The target is an AcrR family transcriptional regulator from Actinomadura.

Target sequence: MSKGAVYFHFSSKEDLALAVINEQRFLWPDLVNELRGLHPRAMNLLLALTSQVADVFLDNVLVRASLRLAFETCDKMSPWVPSLLVDWADIIDRLLSEAQEAGDVLPEVDTRYAAEFIVGSFAGCQRISEIETGRADLRWRVAMMWHHLLPTMVTEECLADMEPVLRNMGQRAYTA

Starting minibinder sequence: SEDDEFELDLAMFIAAAISIYEEALDGGESIEEAMEAAEDILINWFGYSPEEAERLAKPSEKELKRMIERRKAQ

The two are predicted to dock like this:
């Protein structure tokens, strides 16, 4: 293939940024579908999803770059360009709504707002983990995120059911 | 930071290589040929020397192959 073919496909750095975003977008629906077969309870699915997203983050430079692009270029990209933050919030909002319908998430919880808060919290956990330990403690920080968030959103019974799940999520994590 | 910029450039290299490989699939282009074409993006758009572009591409071949295989399985 001639080297000239590259120039026919990419006319700007924005095209390259879009390529990064598009190459990782299919991962999230596929991961949810996979986990749904293992976790019929939506709250369990959501906790498992965030733990596996941490693993994907460790292994996939396109995902890490997509998060950076979402924060650094969100006001500079065309509005129809997809955002990792929006993709994540859409998925989490759906799972929280399912958990709410099942009686695990409290009826007064605004699931869209909670989803956006979770996305922001994960991004913060990721950034601090990156800076302090090269992401060595990311799984543990995600477990701690849930430790603080779940009591605000779920019934006492659901919280008790999820406590062993959270311990397992953090079990492998470097702690000091 | 410089590590942050390198990671973004690496991601753009990988995404470009995948796109070129997939579009050249009907034409028979190898992964190695797609990587060479993507290296031109690093040189022409990001200002890397040919040596820097090669250093970026060399460790990426295994990761690129893994990503392509995963995409085919899905």
């Amino acid at each position: 293939m001639s080297k000239g073919a590259v120039y026919f496909h990419f006319s700007s750095k924005e095209d390259l940024a879009l390529a990064v975003i598009n190459e990782q977008r299919f991962l999230w629906p596929d991961l949810v579908n996979e986990l749904r077969g293992l976790h019929p309870r939506a709250m369990n699915l959501l906790l498992a999803l965030t733990s596996q997203v941490a693993d994907v983050f460790l292994d996939n430079v396109l995902v890490r770059a997509s998060l950076r692009l979402a924060f650094e270029t969100c006001d500079k990209m065309s509005p129809w360009v997809p955002s990792l933050l929006v993709d994540w919030a859409d998925i989490i909002d759906r799972l929280l709504s399912e958990a709410q319908e099942a009686g695990d998430v409290l009826p007064e919880v605004d699931t869209r707002y909670a989803a956006e808060f979770i996305v922001g919290s994960f991004a913060g956990c990721q950034r601090i983990s990156e800076i302090e330990t090269g992401r060595a403690d990311l799984r543990w920080r995600v477990a701690m995120m849930w430790h603080h968030l779940l009591p605000t959103m779920v019934t006492e019974e659901c919280l008790a059911d999820m406590e062993p799940v959270l311990r397992n999520m953090g079990q492998r994590a470097y702690t000091a | 930071s410089e590590d942050d910029e390198f990671e973004l450039d690496l991601a753009m290299f990988i995404a470009a290589a995948i796109s070129i490989y997939e579009e050249a699939l009907d034409g028979g282009e190898s992964i190695e040929e797609a990587m060479e074409a993507a290296e031109d993006i690093l040189i022409n758009w990001f200002g890397y020397s040919p040596e820097e572009a090669e250093r970026l591409a060399k460790p990426s071949e295994k990761e690129l192959k893994r990503m392509i295989e995963r995409r085919k399985a899905q």

None of these binders has been made or tested, so every structure and binding effect is a prediction.

## A11->F

Binder A11, in the first helix, rests against target V20, V61 and L62. Is A11->F tolerated without loss of affinity?

Result: No, predicted affinity falls sharply. The variant cannot be placed reliably on the target, probably because a phenyl ring overfills a space suited to a methyl group. The starting sequence remains the working design.

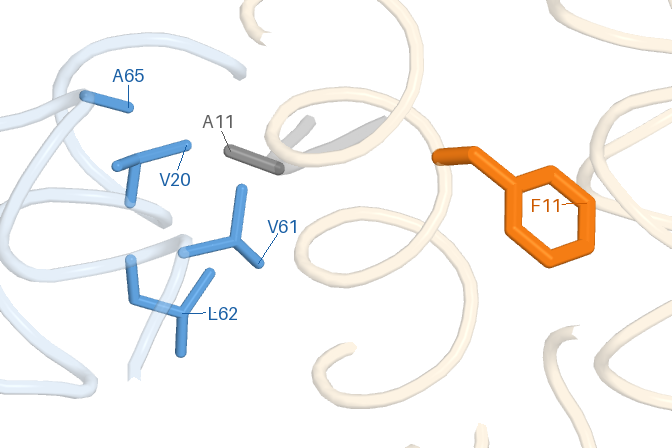
A11->F, with the old side chain gray, the new one orange, and target V20, V61, L62 and A65 blue. In every panel, a dashed line is a polar contact in that particular model; the discussion ignores those that don't recur across predictions.

## A11->I and E23->L

Binder A11 faces that same hydrophobic patch, while binder E23 touches and hydrogen-bonds to target H9. How do A11->I and E23->L together affect binding strength?

Result: Predicted binding strength decreases greatly, and both mutations are dropped. No dependable binding mode emerges. Crowding at position 11 would fit both variants there, but removing the hydrogen bond may also matter.

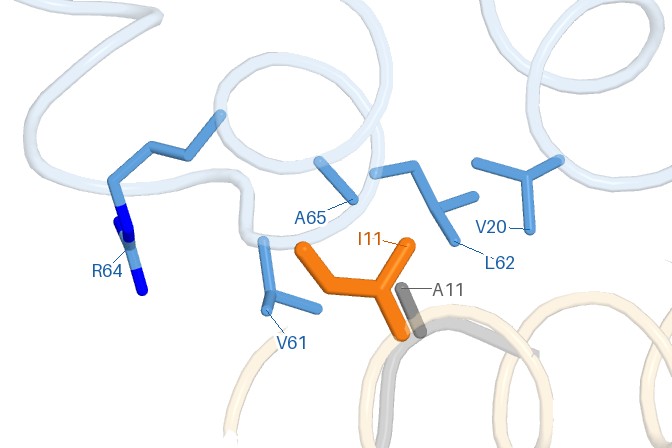
A11->I beside target V20, V61, L62, R64 and A65.

## E7->D

Binder E7 lies against target V61 and forms a salt bridge with target R64, near the like-charged E130. What does E7->D do to binding?

Result: It impairs predicted binding and leaves the binder's placement uncertain. Aspartate keeps the charge but is one carbon shorter, which suggests that reach matters here. E7 stays.

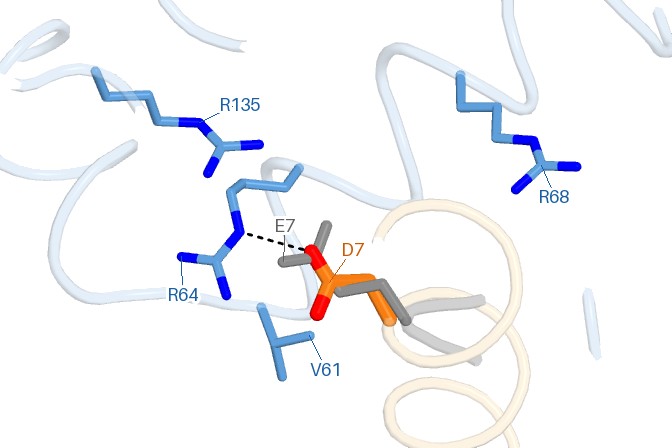
E7->D with target V61, R64, R68 and R135.

## I20->F

Binder I20 sits against target V6 and F10. Would you classify I20->F as affinity-enhancing, affinity-reducing or neutral?

Result: Roughly neutral in the prediction. The ring meets the same target residues, so one hydrophobic side chain apparently stands in for another. The working design keeps I20.

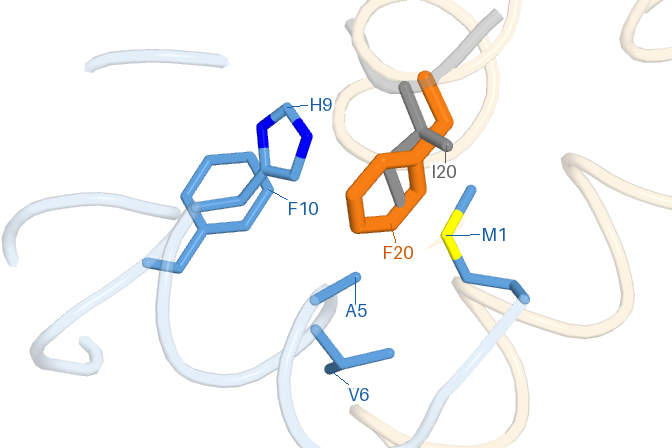
I20->F near target V6, H9 and F10.

## M12->Y

Binder M12 contacts target L16, A17 and V20. Is M12->Y tolerated without loss of affinity?

Result: Yes, and predicted affinity even improves, making this the working design. Tyrosine keeps the same partners, and its broad, rigid ring may cover them better than flexible methionine. Elsewhere, binder W45 gains contact with target F10 and L16, while binder A11 loses touch with target V61 and L62.

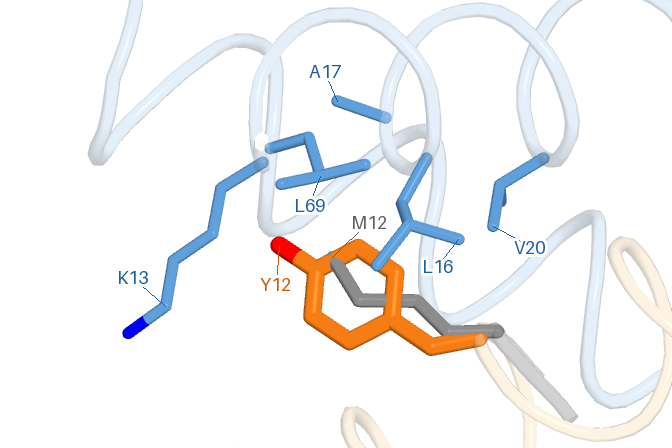
M12->Y among target K13, L16, A17, V20 and L69.

## E2->N

Binder E2, at the start of the first helix, has no lasting contact with the target. What impact does E2->N have on binding strength?

Result: Computed binding strength is essentially unaffected, so E2 stays. Asparagine finds no partner either, which probably explains the tolerance. A salt bridge appears between binder E5 and target R68 without evident benefit.

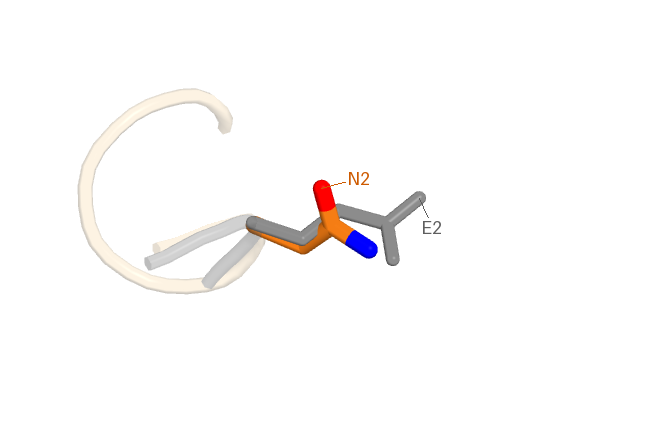
E2->N, with no target residue near enough to draw.

## S19->T and G27->D

Binder S19 touches target F10, while G27, in the loop after the binder's first helix, has no steady partner. What do S19->T and G27->D do to binding?

Result: They enhance predicted binding, and both join the working design. T19 still touches target F10 and hydrogen-bonds to target E23, as serine does in the starting design. D27 hydrogen-bonds to the backbone of target M1. Nearby packing is both gained and lost: binder F46 now reaches target F10 and S12, for example, while binder E23 stops resting on target H9. Either hydrogen bond could help anchor the binder, and the credit cannot be divided.

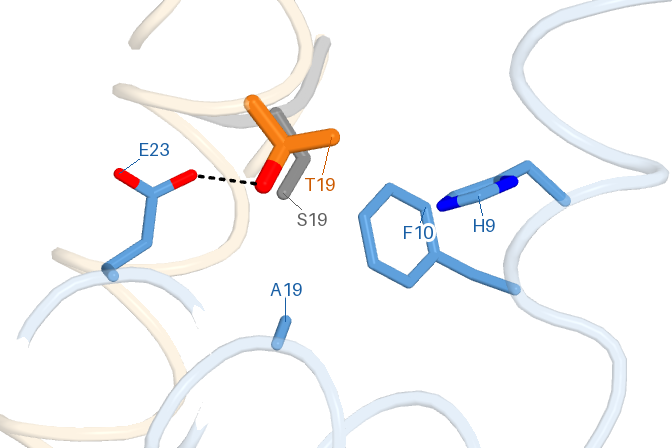
S19->T with target H9, F10, A19 and E23.

## Y12->R

Binder Y12 covers target L16, A17 and V20. Is Y12->R affinity-enhancing, affinity-reducing or neutral?

Result: Strongly affinity-reducing, by prediction, with no well-defined complex. This nonpolar patch accepts methionine and tyrosine, but burying a positive charge there, near target K13, is probably costly. Y12 is retained.

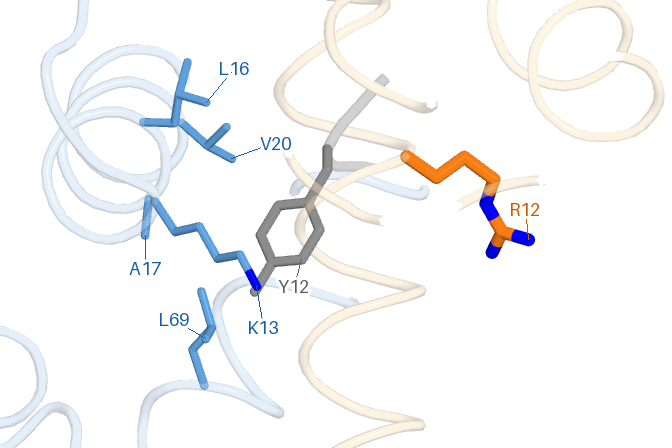
Y12->R among target K13, L16, A17, V20 and L69.

## I18->F and R66->Y

Binder I18 leans on target E23, and R66, in the binder's third helix, hydrogen-bonds to the backbone of target D59. Are I18->F and R66->Y tolerated together?

Result: No, much of the predicted affinity is lost, and neither is kept. With no trustworthy placement to inspect, the cause stays open. A ring at 18 might crowd the interface, or the acidic D59 might need a positive neighbor.

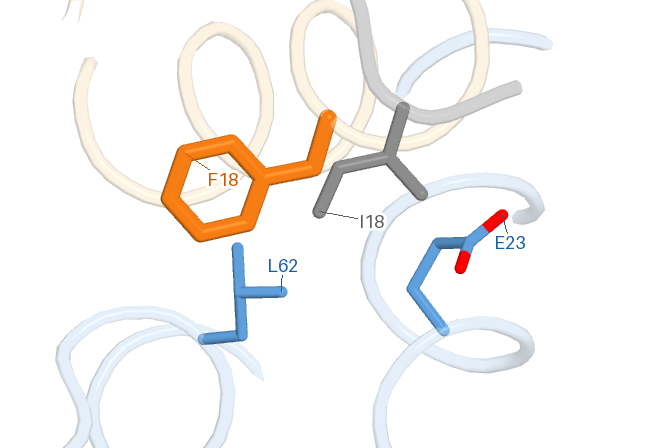
I18->F beside target E23 and L62.

## I20->R

In the working design, binder I20 contacts target V6. How does I20->R affect binding strength?

Result: Modelled binding strength decreases steeply, and the binder has no clear position on the target. Since isoleucine and phenylalanine both serve, the likely problem is charge against a nonpolar surface more than size. I20 remains.

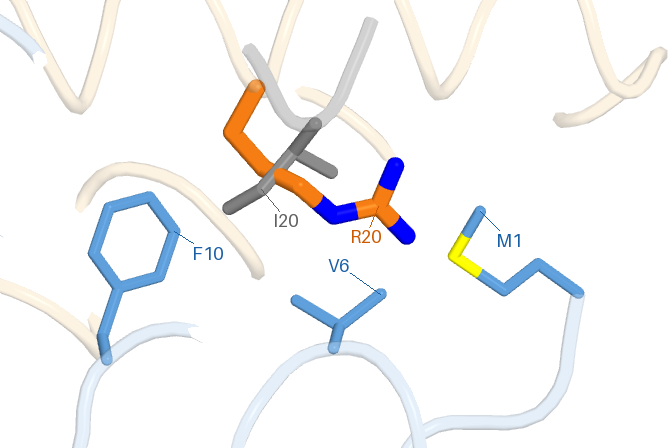
I20->R near target M1, V6 and F10.

## E22->L

Binder E22 lies close to target E23, another negative charge. What does E22->L do to binding?

Result: It severely impairs predicted binding, leaving no convincing complex, so E22 stays. Removing a repulsion would ordinarily be expected to help, and the contacts do not explain this outcome.

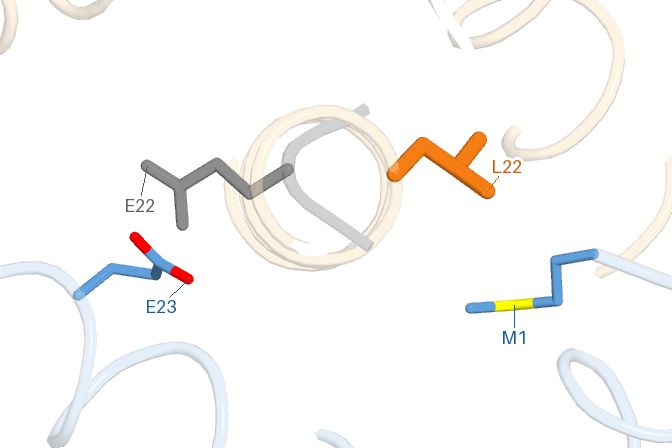
E22->L with target M1 and E23.

## D4->A and E22->G

Binder D4 makes a backbone hydrogen bond with target R68 and lies near the acidic target E130, while binder E22 neighbors target E23. How would you classify the variant combining D4->A and E22->G?

Result: Strongly affinity-reducing in the model, so it is set aside. Neither new residue holds a contact, and the binder shifts. Its T19 loses the hydrogen bond to target E23, while its N44 gains one to target Y7. Losing the R68 anchor or loosening the helix with glycine could contribute, as could simply losing E22, given the leucine result.

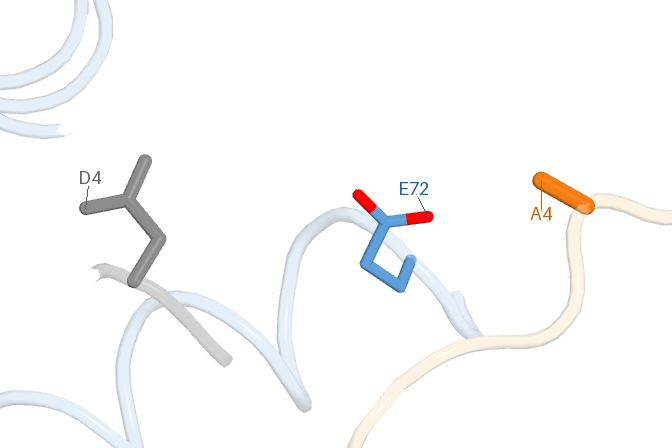
D4->A with target E72.

## I18->L and A24->N

Binder I18 touches target E23, while A24, late in the binder's first helix, makes no regular contact. Are I18->L and A24->N tolerated without loss of affinity?

Result: Yes, and computed affinity improves, so both enter the working design. L18 keeps the contact with target E23, and N24 reaches target M1. The added contact or a better fit of leucine may be responsible, but neither mutation is tried alone.

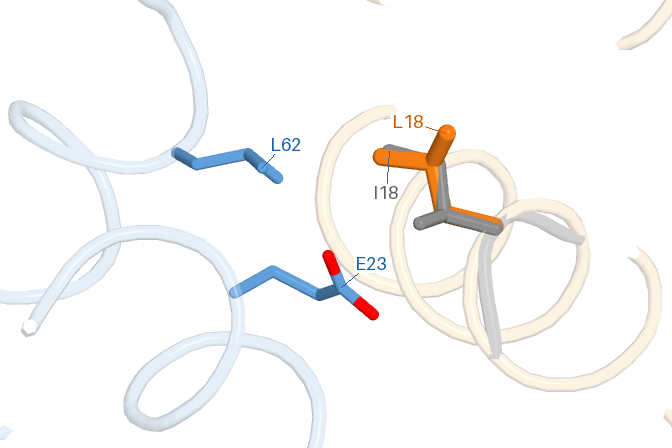
I18->L beside target E23 and L62.

## F46->H

Binder F46, in the second helix, spreads across target F10, S11, S12, K13 and L16. What is the impact of F46->H on binding strength?

Result: Predicted binding strength increases, and the mutation is carried forward. Histidine stays against target S12 and L16 and hydrogen-bonds to the backbone of F10. Binder I20 and W45 also pick up target F10 and S11, respectively. A polar ring plausibly suits this end of a target helix, where backbone groups lack their usual partners.

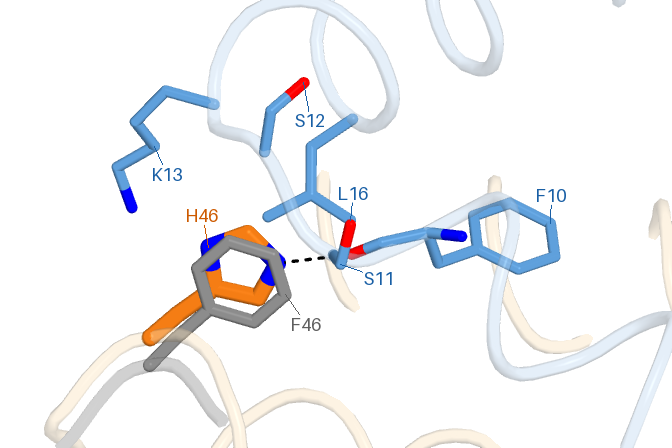
F46->H among target F10, S11, S12, K13 and L16.

## L18->A

Binder L18 rests on target E23. What does L18->A do to binding?

Result: It leaves predicted binding about unchanged, and L18 is kept. Even alanine reaches target E23, suggesting that bulk adds little here. That points toward N24 as the source of the earlier paired gain, without proving it.

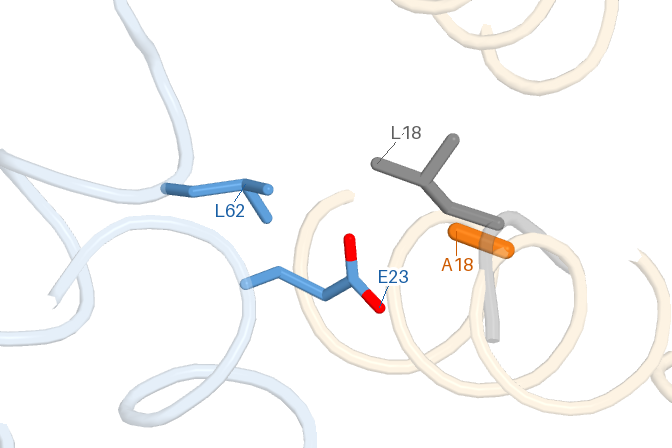
L18->A beside target E23 and L62.

## What the target favors

The best design carries M12->Y, I18->L, S19->T, A24->N, G27->D and F46->H, and is predicted to bind far better than the start.

Final sequence: SEDDEFELDLAYFIAAALTIYEENLDDGESIEEAMEAAEDILINWHGYSPEEAERLAKPSEKELKRMIERRKAQ

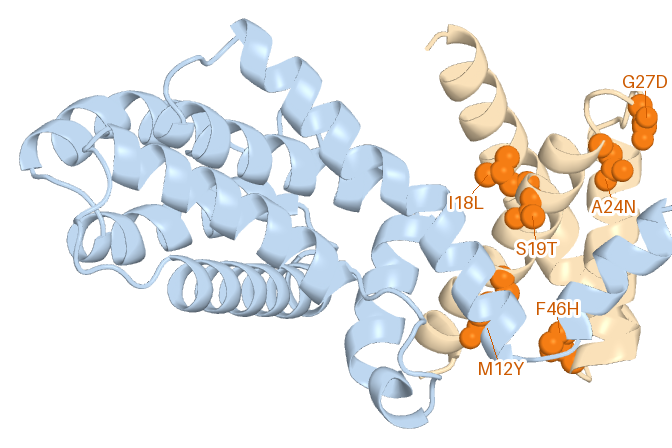
The final complex, with the target pale blue, the binder pale orange and side chains that differ from the start as orange spheres.

The predictions favor a first helix that fits closely over target F10, L16 and V20, with a small alanine at binder position 11, tyrosine at 12 and a hydrophobic residue at 20. From the second helix, they prefer histidine at 46, which combines packing with a hydrogen bond to the target backbone.

Around this core they favor polar anchors: a glutamate at binder position 7 long enough to reach target R64, and third-helix arginines, which pair with target D59 and E23 but are never varied alone. Binder T19 with D27, and L18 with N24, are supported as pairs, though alanine also serves at 18.

The changes to avoid in the binder are bulk at 11, arginine at 12 or 20, a shorter acid at 7, and aromatic rings at 18 and 66 together. The predictions also favor keeping binder E22, despite its like-charged neighbor on the target.